Stepwise mutation of a nanobody against a snaclec 5-like protein

The target is a snaclec 5-like protein from Euacanthomorphacea, and the sequence used may cover only one domain of it. The site spans a helix, neighbouring strands and their loops, and the binder is a 125-residue nanobody (VHH).

Target sequence: MNDSAPPLILIRENKTWAEALDYCRENYNDLVSVYDRHIQGWAAEKAKLADSPYVWLGIRYTCTMGFWFWVGGQQPCYENWAQGKGTGDCEMSGAMERAGDSQWFSLSDAQRLNFICSNNTNVD

Starting nanobody: QVQLQESGGGTVQPGGSLKLSCSAAPERTYRIDDYGWFRQAPGQEREFVAGIFLLFDYTYYADSVKGRFTISRDNAMNAVYLQMNSVKAEDTAVYYCAAVDYGRDLRKEESVSYWGQGTQVTVSS

Backbone model:
Amino acid sequence: MNDSAPPLILIRENKTWAEALDYCRENYNDLVSVYDRHIQGWAAEKAKLADSPYVWLGIRYTCTMGFWFWVGGQQPCYENWAQGKGTGDCEMSGAMERAGDSQWFSLSDAQRLNFICSNNTNVD
Amino acid sequence: QVQLQESGGGTVQPGGSLKLSCSAAPERTYRIDDYGWFRQAPGQEREFVAGIFLLFDYTYYADSVKGRFTISRDNAMNAVYLQMNSVKAEDTAVYYCAAVDYGRDLRKEESVSYWGQGTQVTVSS
Repeated sequence: MNDSAPPLILIRENKTWAEALDYCRENYNDLVSVYDRHIQGWAAEKAKLADSPYVWLGIRYTCTMGFWFWVGGQQPCYENWAQGKGTGDCEMSGAMERAGDSQWFSLSDAQRLNFICSNNTNVD
Repeated sequence: QVQLQESGGGTVQPGGSLKLSCSAAPERTYRIDDYGWFRQAPGQEREFVAGIFLLFDYTYYADSVKGRFTISRDNAMNAVYLQMNSVKAEDTAVYYCAAVDYGRDLRKEESVSYWGQGTQVTVSS
């Protein structure tokens, strides 16, 4: 149906991870879930246009349960953490670097960054 | 932001059962990862009892209540429950509903973002 390009929207406003999540859920669908290589490619193209050195993704660490998860509930089969940069702790969330290989970094969710919203209502 | 209100407290005999309820205000619950229960006996610190991670409904318990208490929720009612079975005298306490914003650890009292007012449970022999 929408296989040619996903409805990913770069928001060039610096927000904490929580504020970015709220923005995406109020104005679109959710923070982007990068659960496969195709979405990774499309998110990377958007991230290159960001004003911040990273953009927030919809991946968060639950320190109660001890794992990373996509806020949309998708299975985390695909990963693109930069080497040694996906370590989890309380109040950490995942972001994609604007430059380089567009790999993911675990960052304090209090940082204010640009972010990518998804306007896709399906979990598939 | 989130308002929590407990009910269902009362007196129960040892070995008996009691079910606690916690209603959450329906507004702006986007950021809540976990709901749970704490309890505080007189002269004691508030201690963790049980929690539920909402996205996947994973439940977890303090060792002292494992196998006797069950936490559950009803998303449509925005409610959380604590089924207390095989209660003991040491379960006597004020029980508090609790919630944490994302990224916080519900097991730690100091990390709890929202508290209810508490409901008394008394196990009388």

Residues are numbered sequentially along each chain, without an antibody numbering scheme. Structures and effects on binding alike are computational judgements drawn from predicted interfaces, and none is measured.

In the starting model, R31 and D33 of the binder's CDR1 form salt bridges with target D22 and R60, respectively. CDR2 covers a hydrophobic patch around target M65, F67 and F69, while CDR3 reaches target W17, T64 and E91. Each step mutates the parent, meaning the best design so far, and is compared with it. All mutations are in the binder.

Step 1. R104Y/R107Q replaces two CDR3 arginines. R104 forms a salt bridge with target E91 and a backbone hydrogen bond to target T64, while R107 hydrogen-bonds to the T64 backbone. The pair is predicted to impair binding severely, and the parent is kept. The variant cannot be placed reliably on the target, so loss of the charge pairing with E91 is only a plausible cause.

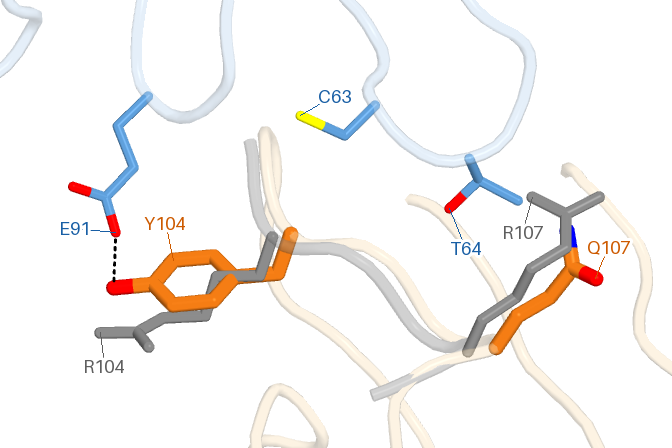
R104Y/R107Q is shown with old side chains in gray, new ones in orange, and target C63, T64 and E91 in blue. Each close-up shows one of several predicted models, with close polar atoms joined by dashes; the text follows the consensus of the predictions, so the two can differ.

Step 2. L55W/R107T enlarges a CDR2 leucine that rests on target F69, V71 and G73, and shortens the arginine that reaches target T64. The variant scores far below the parent and has no dependable binding orientation. Tryptophan may be too bulky here, but its effect cannot be separated from that of R107T.

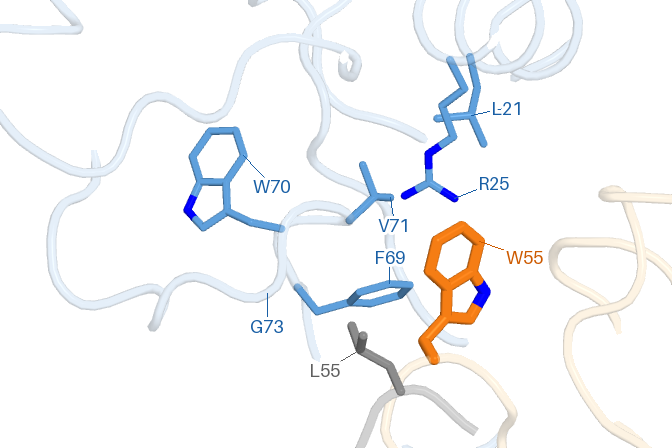
L55W is shown with nearby target residues, including L21, F69, V71 and G73.

Step 3. F56V/Y58S/R104S trims three large side chains. F56 lies against target F67, F69 and G73, Y58 against target M65 and F67, and R104 engages target T64 and E91. This design is expected to be a much weaker binder, and no convincing complex emerges. Removing aromatic surface and a salt bridge together probably leaves too little to hold the loops on the site.

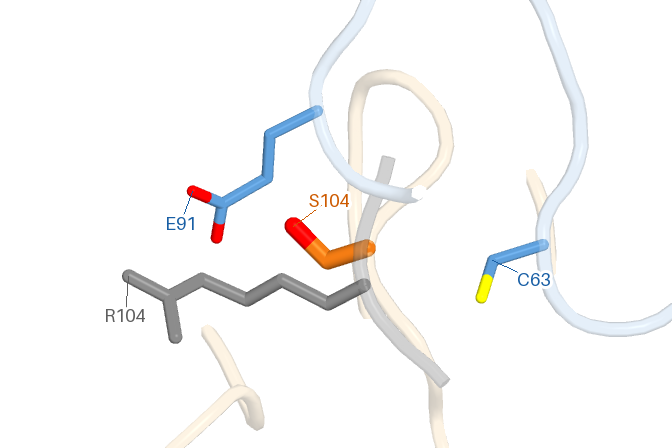
R104S is shown beside target C63 and E91.

Step 4. F53L/F56Y/Y58I alters three CDR2 aromatics. F53 contacts target T62, M65 and F69, while F56 and Y58 cover the adjoining surface around target F67. The combination is predicted to be strongly deleterious, leaving the starting design as parent. With the variant's placement uncertain, contacts cannot show which mutation is responsible.

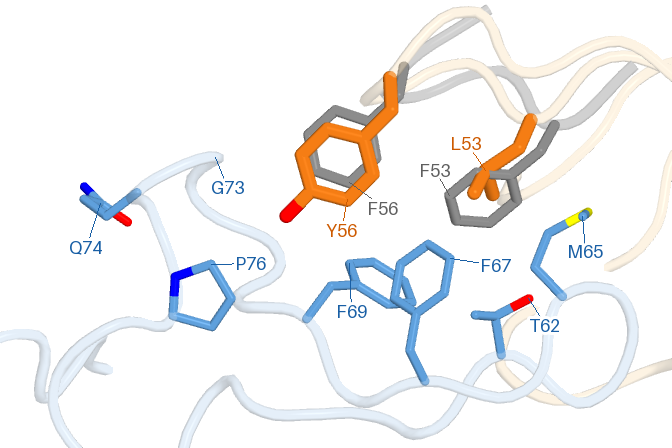
F53L and F56Y are shown with target residues including T62, M65, F67 and F69.

Step 5. F53L alone exchanges the ring lying on target T62, M65 and F69 for a smaller, branched side chain. It is predicted to improve binding and is carried forward. L53 now meets target T64 and M65. Binder D34 gains a hydrogen bond to T64, F56 reaches M65, and Y58 trades target F67 for T64, although binder Y60 loses M65 and R104 loses its backbone bond. Leucine may let CDR2 settle more comfortably against this target loop. The result also suggests that the penalty in step 4 involves F56Y, Y58I or the combination.

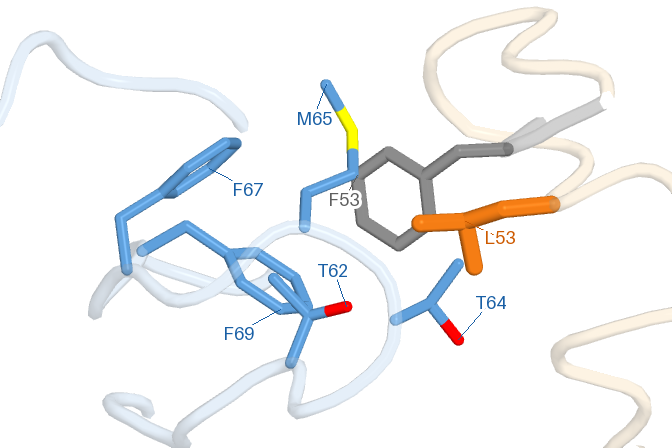
F53L is shown among target T62, T64, M65, F67 and F69.

Step 6. F56Y/Y102F adds a hydroxyl to one ring and removes it from another. In the parent, F56 contacts target M65, F67 and F69, and Y102 in CDR3 contacts target W17, A18, L21 and R60. The variant scores below the parent. F102 keeps the same partners and binder Y30 gains target D22, but Y56 retains only F67. The likelier cost is therefore at position 56, where a polar hydroxyl may suit the hydrophobic patch poorly.

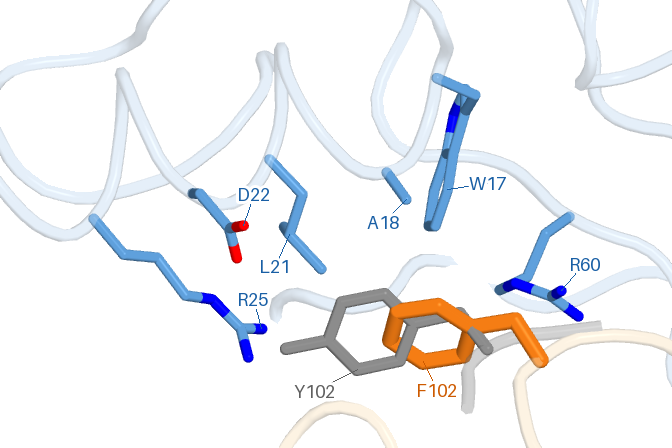
Y102F is shown with target residues including W17, A18, L21 and R60.

Step 7. D33M/Y58V/R107L places nonpolar side chains at three positions. D33 pairs with target R60, Y58 rests on target T64 and M65, and R107 only grazes target C63 and T64. The set is predicted to impair binding and is dropped. M33 makes marginal contact with target F69, V58 keeps M65, and L107 lies on T64. The nanobody shifts, drawing its Y102 onto target F69 and V71 and separating its L53 from T64 and M65. Loss of the salt bridge and the tyrosine ring may both contribute.

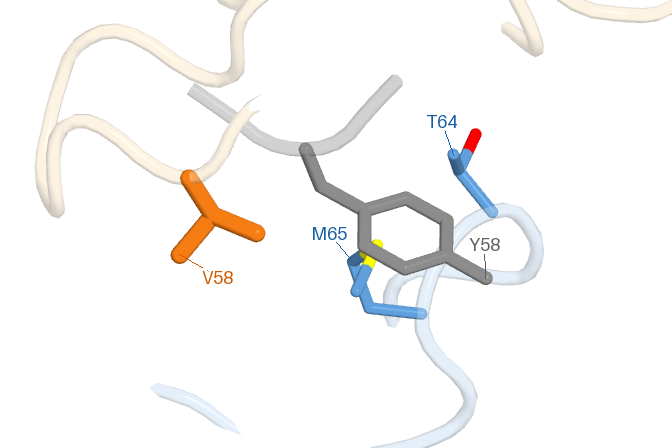
Y58V is shown next to target T64 and M65.

Step 8. F56L/Y102F/R107F changes CDR2 and CDR3 together. F56 sits on target M65, F67 and F69, Y102 on target W17, A18, L21 and R60, and R107 brushes target C63 and T64. The result is expected to be a stronger binder and becomes the parent. L56 contacts F69, F102 keeps all its partners except L21, and F107 packs against T64 and M65. Binder L53 moves to target T62 and F69, L55 gains target W17, and D34 loses its hydrogen bond. Replacing a loosely engaged arginine with a ring against methionine is an attractive explanation, although no mutation is tested alone.

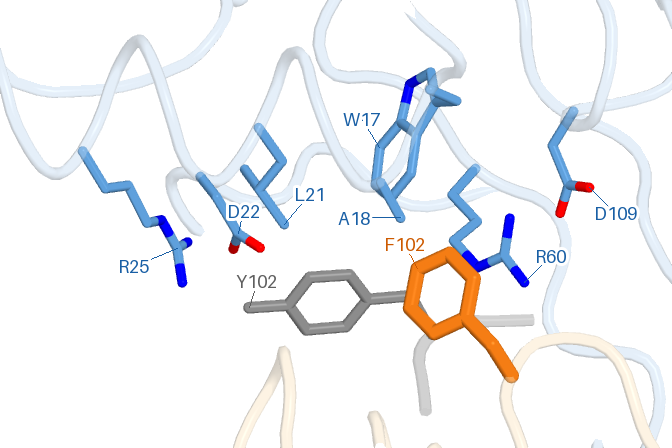
Y102F is shown with surrounding target residues, among them W17, A18, L21, D22 and R60.

Step 9. D105L/F107M affects CDR3, where D105 touches target C63 and F107 covers target T64 and M65. A large loss of binding is predicted, and the complex can no longer be modelled with confidence. The loop may need a small polar residue at 105, or flexible methionine may be a poor substitute for the ring at 107.

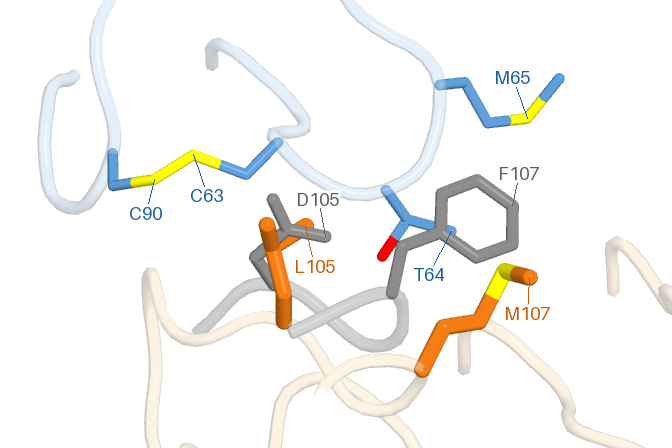
D105L/F107M is shown with target C63, T64, M65 and C90.

Step 10. L106F enlarges a CDR3 residue that both lies against target T64 and hydrogen-bonds to it through the backbone. The mutation is predicted to be deleterious, so leucine stays. F106 preserves both interactions, and the contacts do not explain the difference.

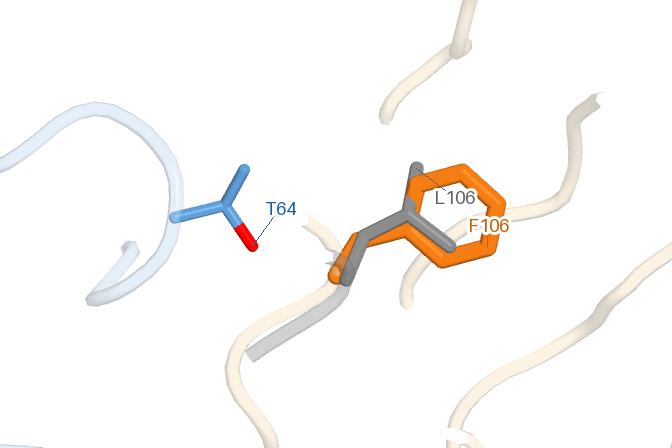
L106F is shown beside target T64.

Step 11. L56F/G103L restores the ring at a position touching target F69 and adds a side chain to a CDR3 glycine that skims target R60, C63, C90 and E91. The design scores far below the parent, with no reliable docking geometry. Because earlier parents accommodate F56, suspicion falls on G103L. Glycine may allow a close approach or a backbone conformation that leucine cannot.

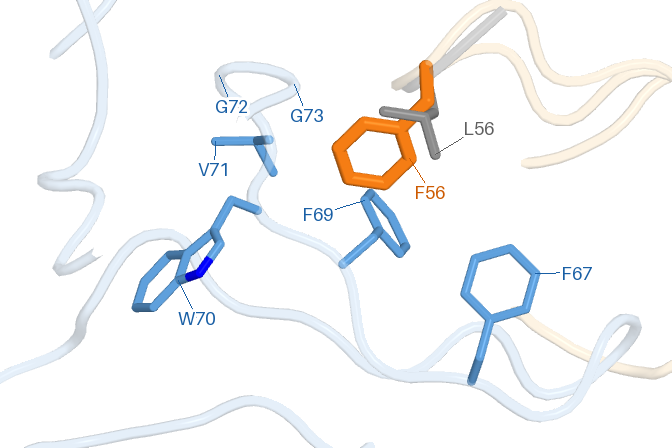
L56F is shown with the variant laid onto the earlier design's pose, near target residues including F67, F69 and G73.

Step 12. D33E/D105N lengthens the acid paired with target R60 and neutralizes the one touching target C63. Together they are predicted to be beneficial, and both enter the parent. The partners are unchanged, with E33 bridging to R60 and N105 resting on C63, so the contacts offer no clear explanation. Glutamate may reach the arginine more easily, or an amide may cost less to bury than a carboxylate.

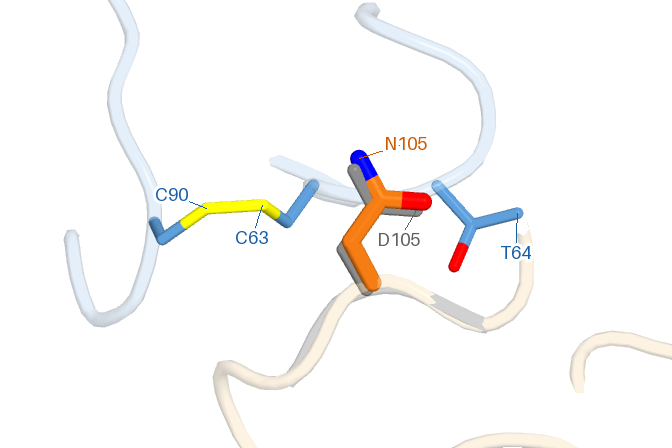
D105N is shown with target C63, T64 and C90.

Step 13. Y35F/L55V/Y58S changes a CDR1 residue with no persistent target contact and shrinks two CDR2 residues. L55 spans target W17, L21 and F69, and Y58 covers target M65 and F67. The variant is expected to bind much more weakly. V55 keeps only F69, and S58 only M65. Binder Y30 gains target R25, but the E33 salt bridge is lost, as are the contacts of L53 with target T62 and of L56 with F69. Thinner coverage of the hydrophobic patch is a likely contributor.

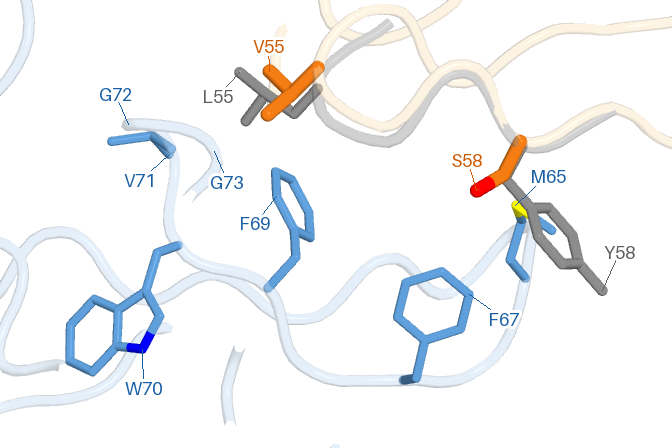
L55V and Y58S are shown with the old binder laid onto the new pose, near target residues including M65, F67 and F69.

Step 14. L55V/S111D shortens the leucine on target W17, L21 and F69 and adds a charge at a CDR3 position with no steady target partner. The pair is predicted to be neutral, and the parent is retained. V55 contacts target F69 and V71, while D111 remains unengaged. The E33 salt bridge and the same L53 and L56 contacts disappear again, perhaps offset by binder Y30 meeting target R25 and E26. Since valine is tolerated here, the large penalty in step 13 probably involves Y58S or Y35F.

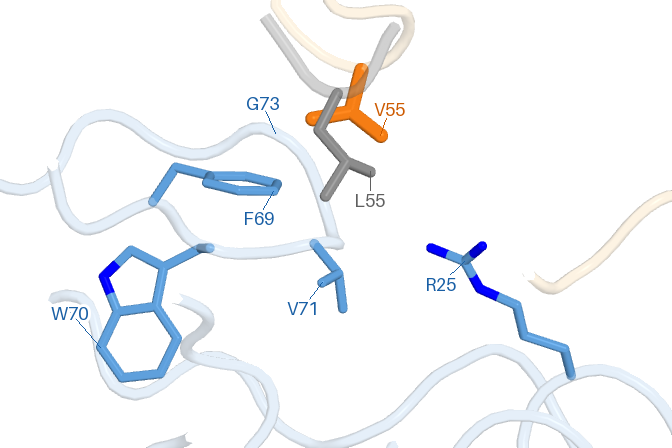
L55V is shown with the old binder laid onto the new pose, near target R25, F69, W70, V71 and G73.

Step 15. Y58H/G103N replaces the tyrosine on target M65 and F67 and the glycine lying close to target R60, C63, C90 and E91. It is predicted to impair binding greatly and yields no trustworthy complex. As in step 11, a side chain at 103 may crowd the interface, though the smaller, more polar ring at 58 could also be responsible.

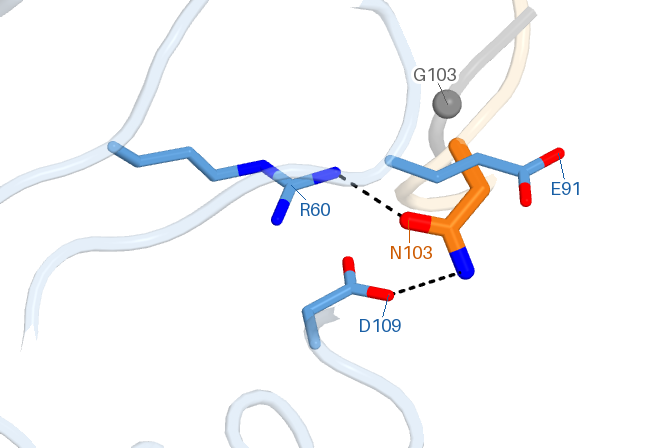
G103N is shown with target R60, E91 and D109.

Step 16. L53F returns the original phenylalanine to a position now touching target T62 and F69. This single mutation scores far below the parent. F53 lies on target M65, F67 and F69, and the nanobody shifts. Its Y30 gains target D22 and R25, but E33 parts from target R60 and L55 from target W17 and L21. The larger ring appears to displace the surrounding interface, in keeping with the preference for leucine in step 5.

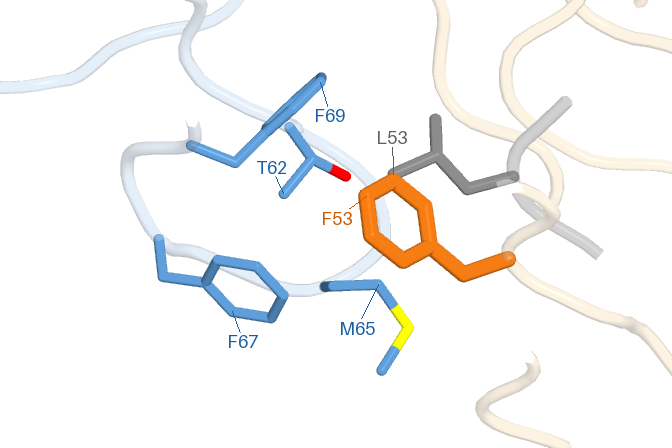
L53F is shown among target T62, M65, F67 and F69.

Step 17. L55V/L56F/F107R shortens L55, which contacts target W17, L21 and F69, and reverts both L56, on F69, and F107, on target T64 and M65. The combination is predicted to be strongly deleterious and is not kept. V55 retains F69, F56 covers target F67, F69 and G73, and R107 rests on T64 and hydrogen-bonds to its backbone without engaging M65. Binder Y30 gains contacts on the target helix, while E33 loses its salt bridge and L53 loses target T62 and F69. Given the neutral result of step 14, the reversions are the likelier cause.

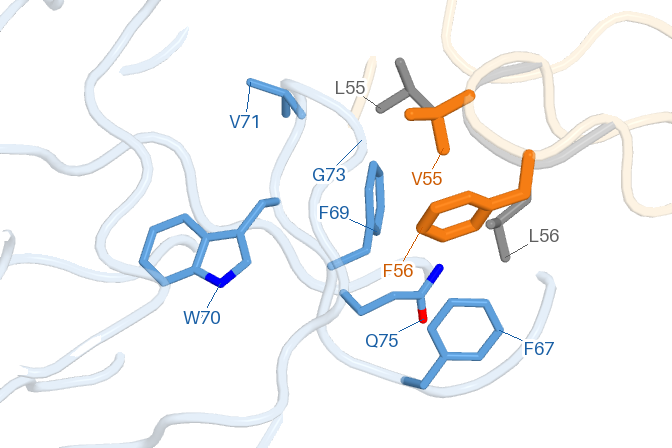
L55V and L56F are shown with the old binder laid onto the new pose, near target residues including F67, F69, V71 and G73.

The best design overall is that of step 12, which carries D33E/F53L/F56L/Y102F/D105N/R107F. It is expected to be a much stronger binder than the starting nanobody, and its interface is modelled with confidence.

Final nanobody: QVQLQESGGGTVQPGGSLKLSCSAAPERTYRIEDYGWFRQAPGQEREFVAGILLLLDYTYYADSVKGRFTISRDNAMNAVYLQMNSVKAEDTAVYYCAAVDFGRNLFKEESVSYWGQGTQVTVSS

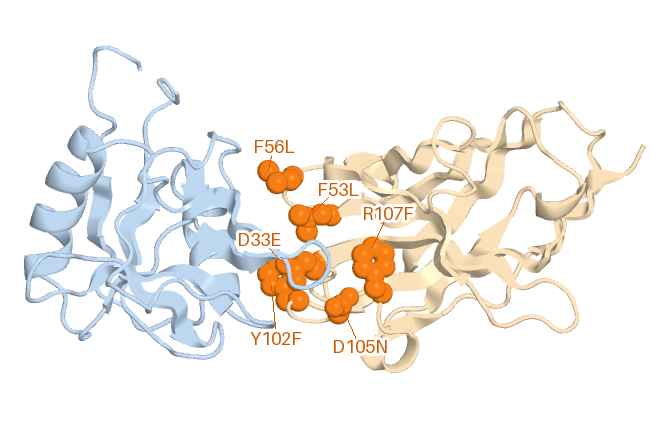
The whole final complex is shown with the target in pale blue, the binder in pale orange, and side chains that differ from the start as orange spheres.

The predictions favor a binder that covers the target's M65, F67 and F69 patch with hydrophobic side chains of well-matched size. The clearest preference is for leucine over phenylalanine at binder position 53, which is tested alone in both directions. Leucines at 55 and 56 join it around target F69, although valine at 55 can be tolerated. Tyrosines at 58 and 60 flank target M65, and every variant that replaces Y58 scores lower, though always alongside other mutations.

In CDR3, the favored arrangement has F102 against target W17, A18 and R60, N105 on target C63, L106 on target T64, and F107 across T64 and M65. In CDR1, R31 and E33 complement the charges of target D22 and R60, although step 14 suggests that the latter bridge can be lost without a net penalty. Support for E33, L56, F102, N105 and F107 comes from grouped mutations.

The predictions argue directly against phenylalanine at binder positions 53 and 106. With less certainty, they disfavor tryptophan at 55, tyrosine at 56, a leucine or asparagine in place of G103, and replacement of R104, even though that arginine is not among the main contacts of the final model.